# Editing a minibinder against an ASCH domain-containing protein

The target was an ASCH domain-containing protein from Clostridia.

Target sequence: MKKQWETPELEEMPVVILSLHQKWWQKMAAGEKVLELRKTKPQCKVPFRVLVYVTGGAGVLGEFICPEVLEIKNFEEAEKKSKVPAHDIHNYAAGRCNKVYGWEVADAKEYPRAVTLEELGIKRAPQSWQYMR

Starting binder: VLSRFEGLSMVWLLQYVLVKLMYYGASAEEADRIIAELKSKSPAEAKRLARRIVRREARRARRRQ

Here is the predicted structure of the unmutated complex.
Amino acid sequence: MKKQWETPELEEMPVVILSLHQKWWQKMAAGEKVLELRKTKPQCKVPFRVLVYVTGGAGVLGEFICPEVLEIKNFEEAEKKSKVPAHDIHNYAAGRCNKVYGWEVADAKEYPRAVTLEELGIKRAPQSWQYMR
Amino acid sequence: VLSRFEGLSMVWLLQYVLVKLMYYGASAEEADRIIAELKSKSPAEAKRLARRIVRREARRARRRQ
Repeated sequence: MKKQWETPELEEMPVVILSLHQKWWQKMAAGEKVLELRKTKPQCKVPFRVLVYVTGGAGVLGEFICPEVLEIKNFEEAEKKSKVPAHDIHNYAAGRCNKVYGWEVADAKEYPRAVTLEELGIKRAPQSWQYMR
Repeated sequence: VLSRFEGLSMVWLLQYVLVKLMYYGASAEEADRIIAELKSKSPAEAKRLARRIVRREARRARRRQ
């Protein structure tokens, strides 16, 4: 019996939920922003799905697939992909000698309606991101 | 309680299916109808029906592309 037919690969993909300001989600949904910058990355395998909680009570407005997470070393290239000015990326990385990770953004998809945190059983929006469950 | 490793709770299943329906572009009305139908089933029946529904919606989404 085919496992893939009964449990599609998409259903087996790890899922995280990520807090994001509306302007950045809009750029992702438009296909303009293809890189999201964070101080940490999930320990799960790639590819994984990212549910996008848009801050300010908007809810989960859509999702994207993250095919790869890369350590960012070239801030000028990261500026082009993330739409975040390189000096802001530098300031984000500064002070703690921490790595900055780029989460690749592929196949961003807007939902027909928002899904609330309550509908997902989530009491508080993630500070940055969290695993689903 | 000990069966929690064997499958999804009904609550978790409904949350999962809602997200899948939104991903595949089901209307809000159709999604609400499907969630209500799943709620009327036992957990085992709901899991089986949910798999069929998600597969159907995936096929429908492919046809829209």

All structures and changes in binding described here were computed predictions, not measurements.

## Trial 1: Gln15 to Tyr

In the starting design, which served as the first reference, Gln15 on the binder's first helix rested against the target's Leu120. With Tyr there, the design was expected to be a weaker binder. No reliable pose emerged, so crowding by the ring was only a possibility.

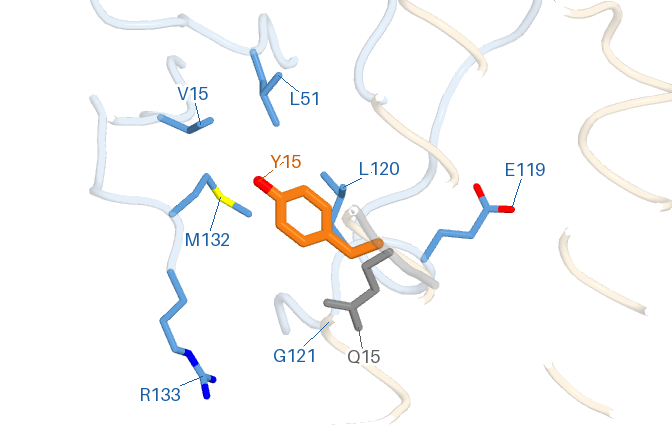
Gln15 to Tyr, with the old side chain gray, the new one orange and target residues, including Leu51, Leu120 and Met132, blue. Dashes in these pictures mark polar contacts in a single prediction; the text goes by what most predictions agree on, which may be fewer bonds.

## Trial 2: Gln15 to Asn

The same Gln15, beside target Leu120, became Asn, which kept the amide but was one carbon shorter. The calculation disfavored it and could not place it with confidence. Taken with the Tyr result, this suggested that Gln's reach and slim shape both mattered.

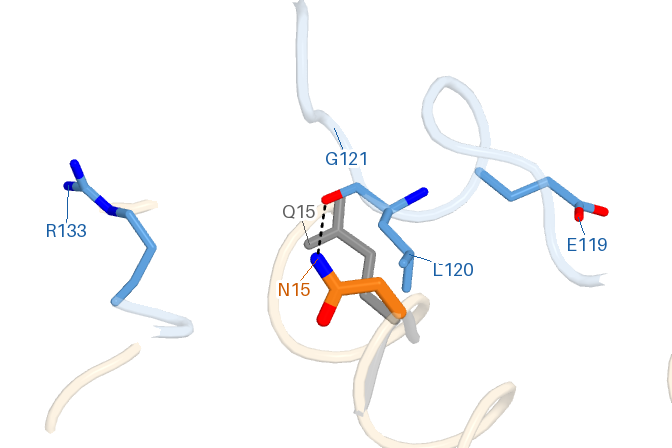
Gln15 to Asn, near target Glu119, Leu120, Gly121 and Arg133.

## Trial 3: Leu18 to Ala

Leu18, on the first helix, lay against the target's Val115 and Glu119 before being trimmed to Ala. The variant was expected to be a much weaker binder. Its pose was uncertain, but a lone methyl group probably could not cover the surface that Leu had buried.

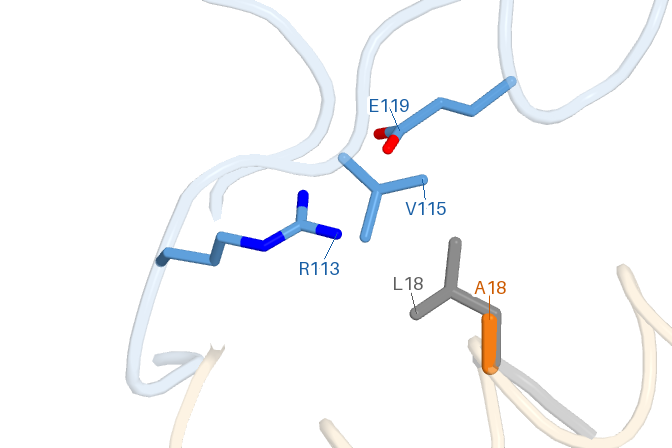
Leu18 to Ala, laid onto the reference pose beside target Arg113, Val115 and Glu119.

## Trial 4: Met22 to Phe

One turn along, Met22 nestled among the target's Tyr111, Pro112 and Val115. Replacing it with Phe was disfavored by the calculation. There was no dependable pose to inspect, though a rigid ring may have fitted poorly where flexible Met could bend.

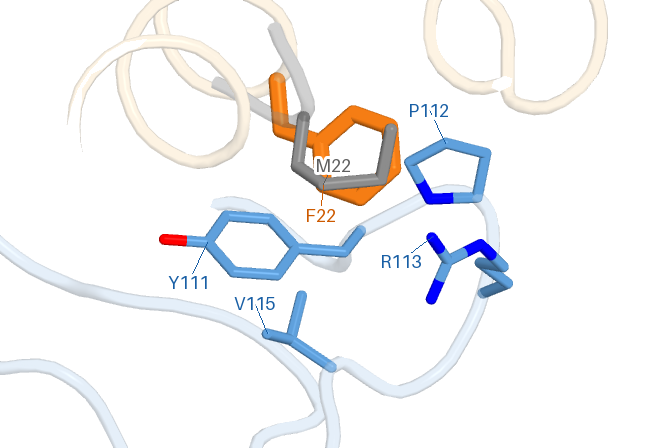
Met22 to Phe, among target Tyr111, Pro112, Arg113 and Val115.

## Trial 5: Trp12 to Arg

Trp12, early in the first helix, leaned on the target's Arg133 and was changed to Arg. The calculation strongly favored this variant, which became the reference.

Arg12 still lay against target Arg133, although this brought like charges close together. The binder also shifted, bringing its Met22 against the target's Arg113. Removing the bulky indole may have let the helix settle better, but the local contacts did not explain so large a gain.

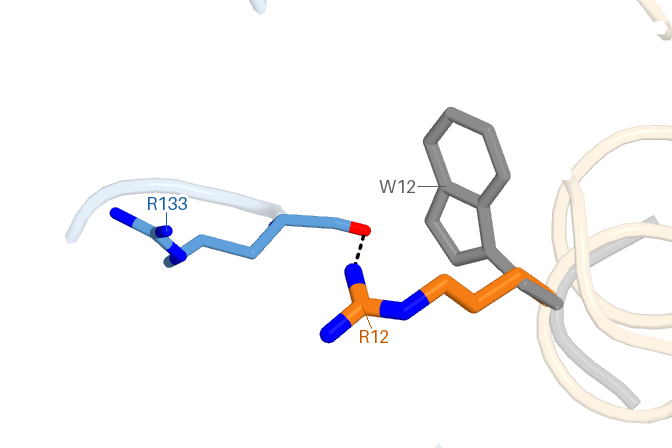
Trp12 to Arg, next to target Arg133.

## Trial 6: Met22 to Leu

Met22, now touching target Tyr111, Pro112, Arg113 and Val115, became Leu. A far weaker binder was expected, and no convincing pose was found. Since Leu and Phe were both nonpolar, greasiness alone seemed insufficient: the site probably suited Met's long, unbranched chain.

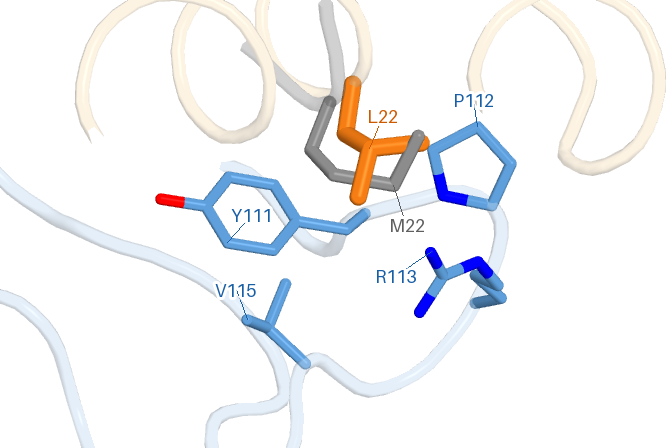
Met22 to Leu, with target Tyr111, Pro112, Arg113 and Val115.

## Trial 7: Ala26 to Phe

Ala26, in the loop after the first helix, only grazed the target's Pro112. Phe in its place was heavily disfavored by the calculation.

The ring made no more contact than Ala had. Elsewhere, binder Tyr23 reached target Leu10, while binder Gln15 lost a hydrogen bond to the backbone of target Leu120. Bulk in the loop may have disturbed how the helix sat.

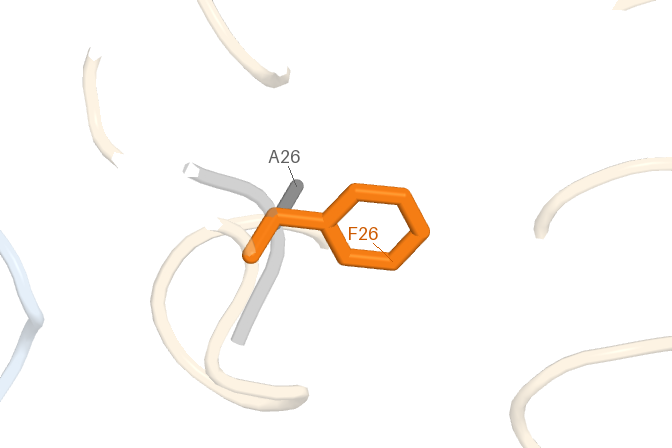
Ala26 to Phe, with no target residue near enough to be drawn.

## Trial 8: Tyr16 to Leu and Gly25 to Gln

Tyr16, on the first helix, had no steady target contact and became Leu, while Gly25, a loop residue brushing target Pro112, became Gln. The result was expected to be a stronger binder, and both edits passed into the reference.

Leu16 also lacked a steady partner, but Gln25 lay against Pro112 and hydrogen-bonded to the backbone of target Glu110. As the pose shifted, binder Lys20 gained a salt bridge to target Glu11, and binder Tyr23 lost a backbone hydrogen bond with target Lys109. Gln25 looked the likelier contributor, though neither edit was tested alone.

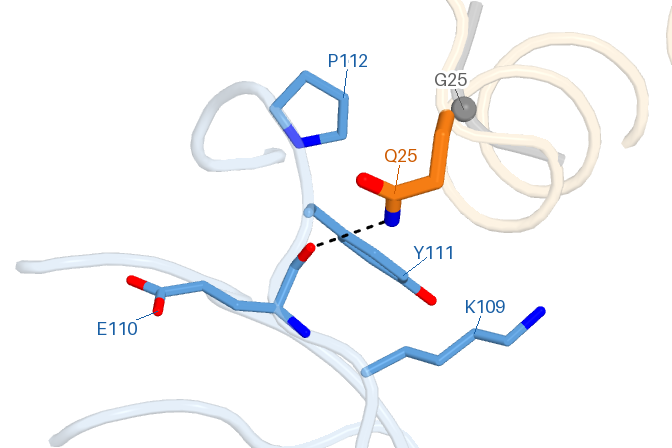
Gly25 to Gln, alongside target Lys109, Glu110, Tyr111 and Pro112.

## Trial 9: Asp32 to Gln

Asp32, on the second helix, formed a salt bridge with the target's Arg113. The calculation disfavored swapping it for neutral Gln.

Gln32 found no lasting contact, and the binder moved. Its Met22 left target Arg113, its Arg4 no longer lay against target Glu11, and its Lys20 switched from Glu11 to target Glu12. New contacts from binder Val19 and Tyr23 to target Leu51 and Asp107, respectively, apparently did not make up for the lost charge pair.

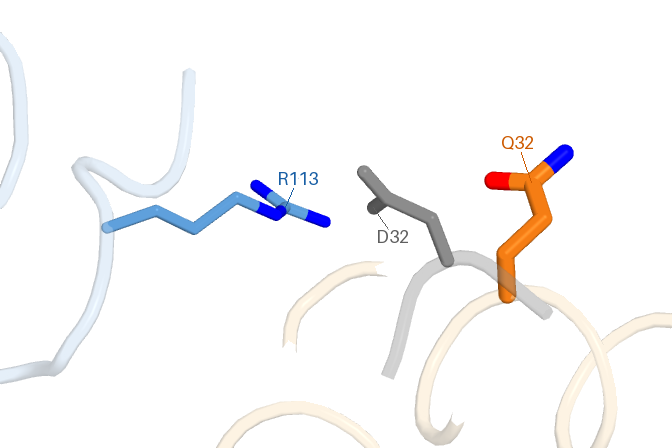
Asp32 to Gln, near target Arg113.

## Trial 10: Arg4 to Trp and Ala58 to Val

Arg4, in the binder's opening loop, held target Glu11 through packing, a salt bridge and a hydrogen bond to its backbone. It became Trp, while Ala58, on the third helix with no steady contact, became Val. This pair was expected to give a weaker binder.

Trp4 kept only the packing, Val58 found no partner, and binder Lys20 lost its own bridge to Glu11. The missing polar contacts were a plausible cause, although Val58 could not be ruled out.

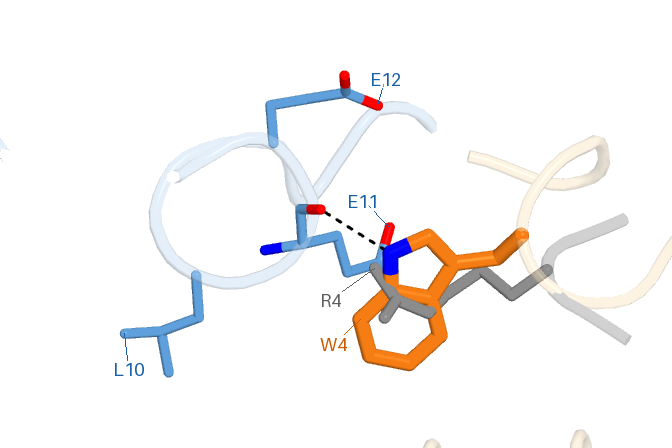
Arg4 to Trp, beside target Leu10, Glu11 and Glu12.

## Trial 11: Gln65 to Asn

Gln65, at the binder's C-terminus, had no consistent target contact and was shortened to Asn. The calculation was essentially indifferent, and the reference kept Gln. Asn65 was likewise unengaged, so this conservative edit probably had little to disturb.

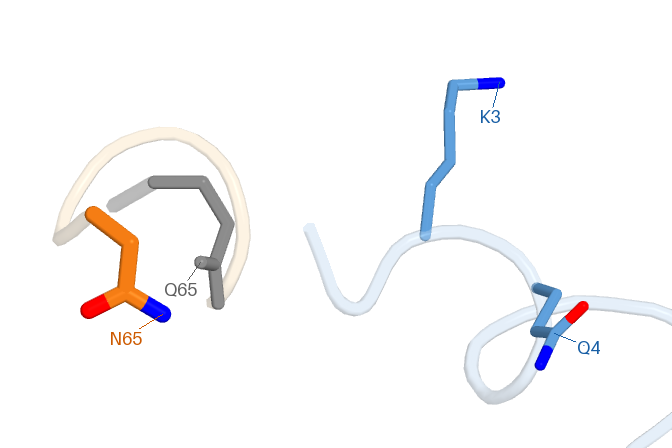
Gln65 to Asn, with target Lys3 and Gln4.

## Trial 12: Lys20 to Leu

Lys20, on the first helix, bridged to target Glu11 but also sat near the positive charge of target Arg49. With Leu there, the design was expected to be a stronger binder, and it became the reference.

Leu20 settled against the target's Leu10 and Arg49. Binder Val19 gained a backbone hydrogen bond with Arg49, and binder Tyr23 met target Ile65 and hydrogen-bonded to target Asp107, though binder Met22 lost touch with target Arg113. Replacing charge repulsion with compact nonpolar packing seemed to be worth more than the salt bridge.

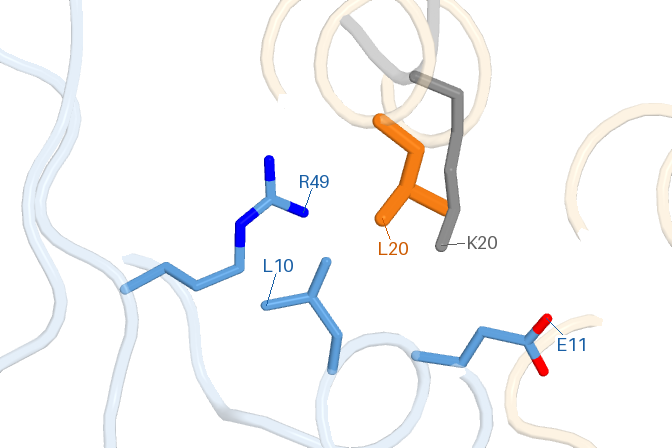
Lys20 to Leu, near target Leu10, Glu11 and Arg49.

## Trial 13: Leu16 to Tyr and Met22 to Arg

Leu16, which skimmed target Arg49, returned to Tyr, and Met22, set against target Tyr111, Pro112 and Val115, became Arg. The calculation strongly disfavored the combination and gave no trustworthy pose. A charge in Met's largely nonpolar site, near target Arg113, was the likelier problem, but the two effects could not be separated.

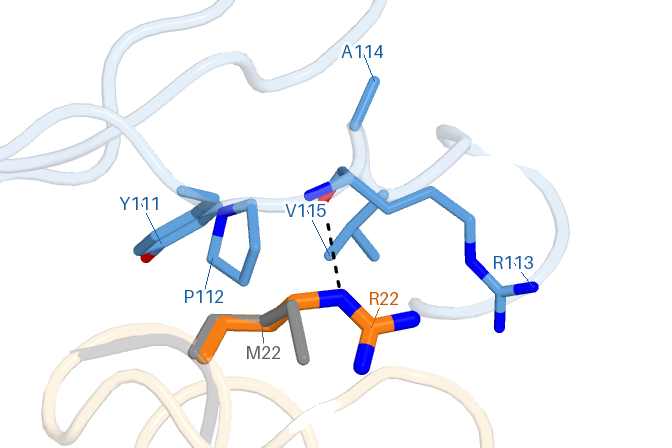
Met22 to Arg, with target residues Tyr111 through Val115.

## Trial 14: Leu20 to Trp and Ala26 to Leu

Leu20, lying against target Leu10 and Arg49, grew to Trp, and Ala26, at the edge of target Pro112, grew to Leu. This variant was expected to be a much weaker binder.

Trp20 touched target Thr7 instead, while Leu26 still hardly reached Pro112. The contacts that binder Val19 and Tyr23 had gained with Leu20 disappeared. Trp may have been too large for the site, though bulk at position 26 had already been costly on its own.

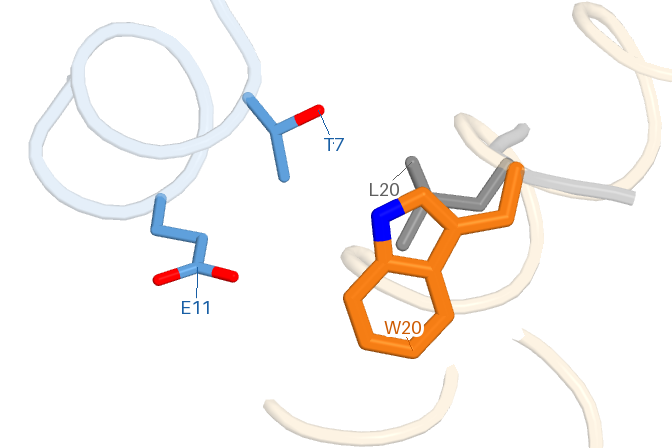
Leu20 to Trp, near target Thr7 and Glu11, with the old binder laid onto the new pose.

## Trial 15: Leu2 to Lys

Leu2, in the opening loop, made glancing contact with target Glu12 and became Lys. Predicted binding was about the same, so the edit was not kept. Lys2 remained peripheral and formed no salt bridge, which probably explained the small effect. Binder Arg12 gained a hydrogen bond to the backbone of target Arg133, without evident benefit.

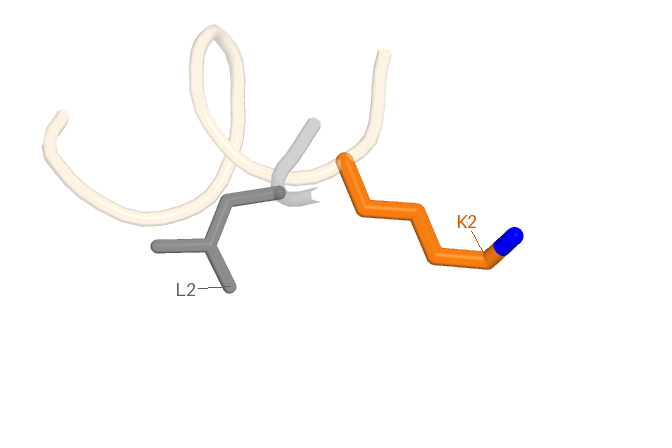
Leu2 to Lys, with the old binder laid onto the new pose and no target residue close enough to show.

## Trial 16: Leu20 to Glu and Gln25 to His

Leu20, beside target Leu10 and Arg49, became Glu, and Gln25, which engaged target Pro112 and the Glu110 backbone, became His. Together they were sharply disfavored by the calculation.

Glu20 formed a salt bridge with Arg49 but lost Leu's packing, and His25 merely brushed Pro112. Binder Val19 lost its backbone bond, binder Tyr23 drew away from target Ile65 and Asp107, and binder Arg4 came near the like-charged Arg49. The new bridge apparently could not offset these changes, and either edit could have been responsible.

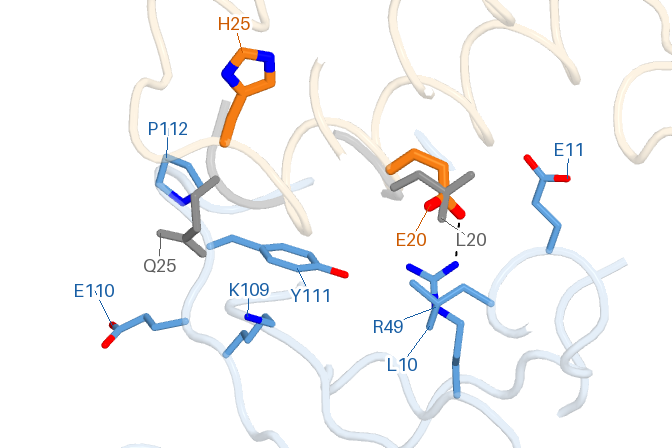
Leu20 to Glu and Gln25 to His, with target residues including Leu10, Arg49, Glu110 and Pro112.

## Trial 17: Ala58 to Gly

Ala58, on the third helix, scarcely reached target Thr7 and was reduced to Gly. The calculation showed no real preference, and the reference stood. Gly58 stayed just as marginal, while binder Tyr24 gained contact with Thr7. The methyl group seemed to contribute little to the interface.

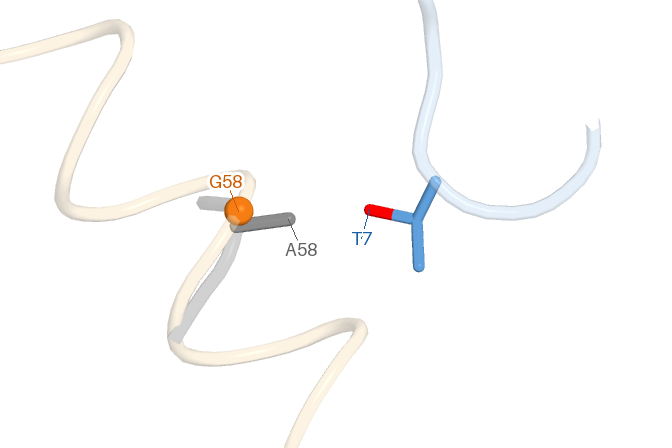
Ala58 to Gly, near target Thr7.

## The final design

The best design overall came from trial 12 and carried Trp12 to Arg, Tyr16 to Leu, Lys20 to Leu and Gly25 to Gln. It was expected to be a much stronger binder than the start, and its interface was predicted with confidence.

Final sequence: VLSRFEGLSMVRLLQLVLVLLMYYQASAEEADRIIAELKSKSPAEAKRLARRIVRREARRARRRQ

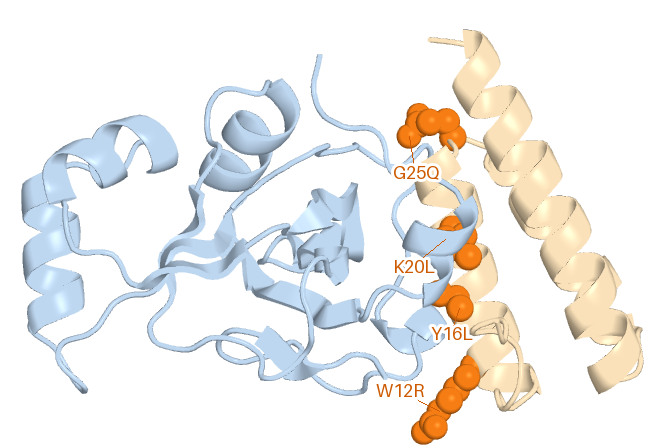
The whole final complex, with the target pale blue, the binder pale orange and side chains that differ from the start as orange spheres.

## What the predictions favored

The binder's first helix carried most of the interface, and the predictions favored medium-sized nonpolar side chains along it: Leu18 against target Val115 and Glu119, Leu20 against target Leu10 and Arg49, and flexible Met22 among target Tyr111, Pro112 and Val115. Binder Val19, Tyr23 and Tyr24 added contacts but were never edited.

Around that core, the preferred side chains were polar. Binder Gln15 and Gln25 reached the target backbone at Leu120 and Glu110, though Gln25 was only assessed in paired edits. Binder Asp32 supplied a negative charge for target Arg113, and Arg was much preferred to Trp at binder position 12.

The calculations argued against shrinking binder Leu18, replacing Gln15 or Met22, neutralizing Asp32 or adding bulk at Ala26. They also preferred Leu to Lys at position 20 and, less conclusively because the edits came in pairs, disfavored Glu or Trp there and the loss of Arg4.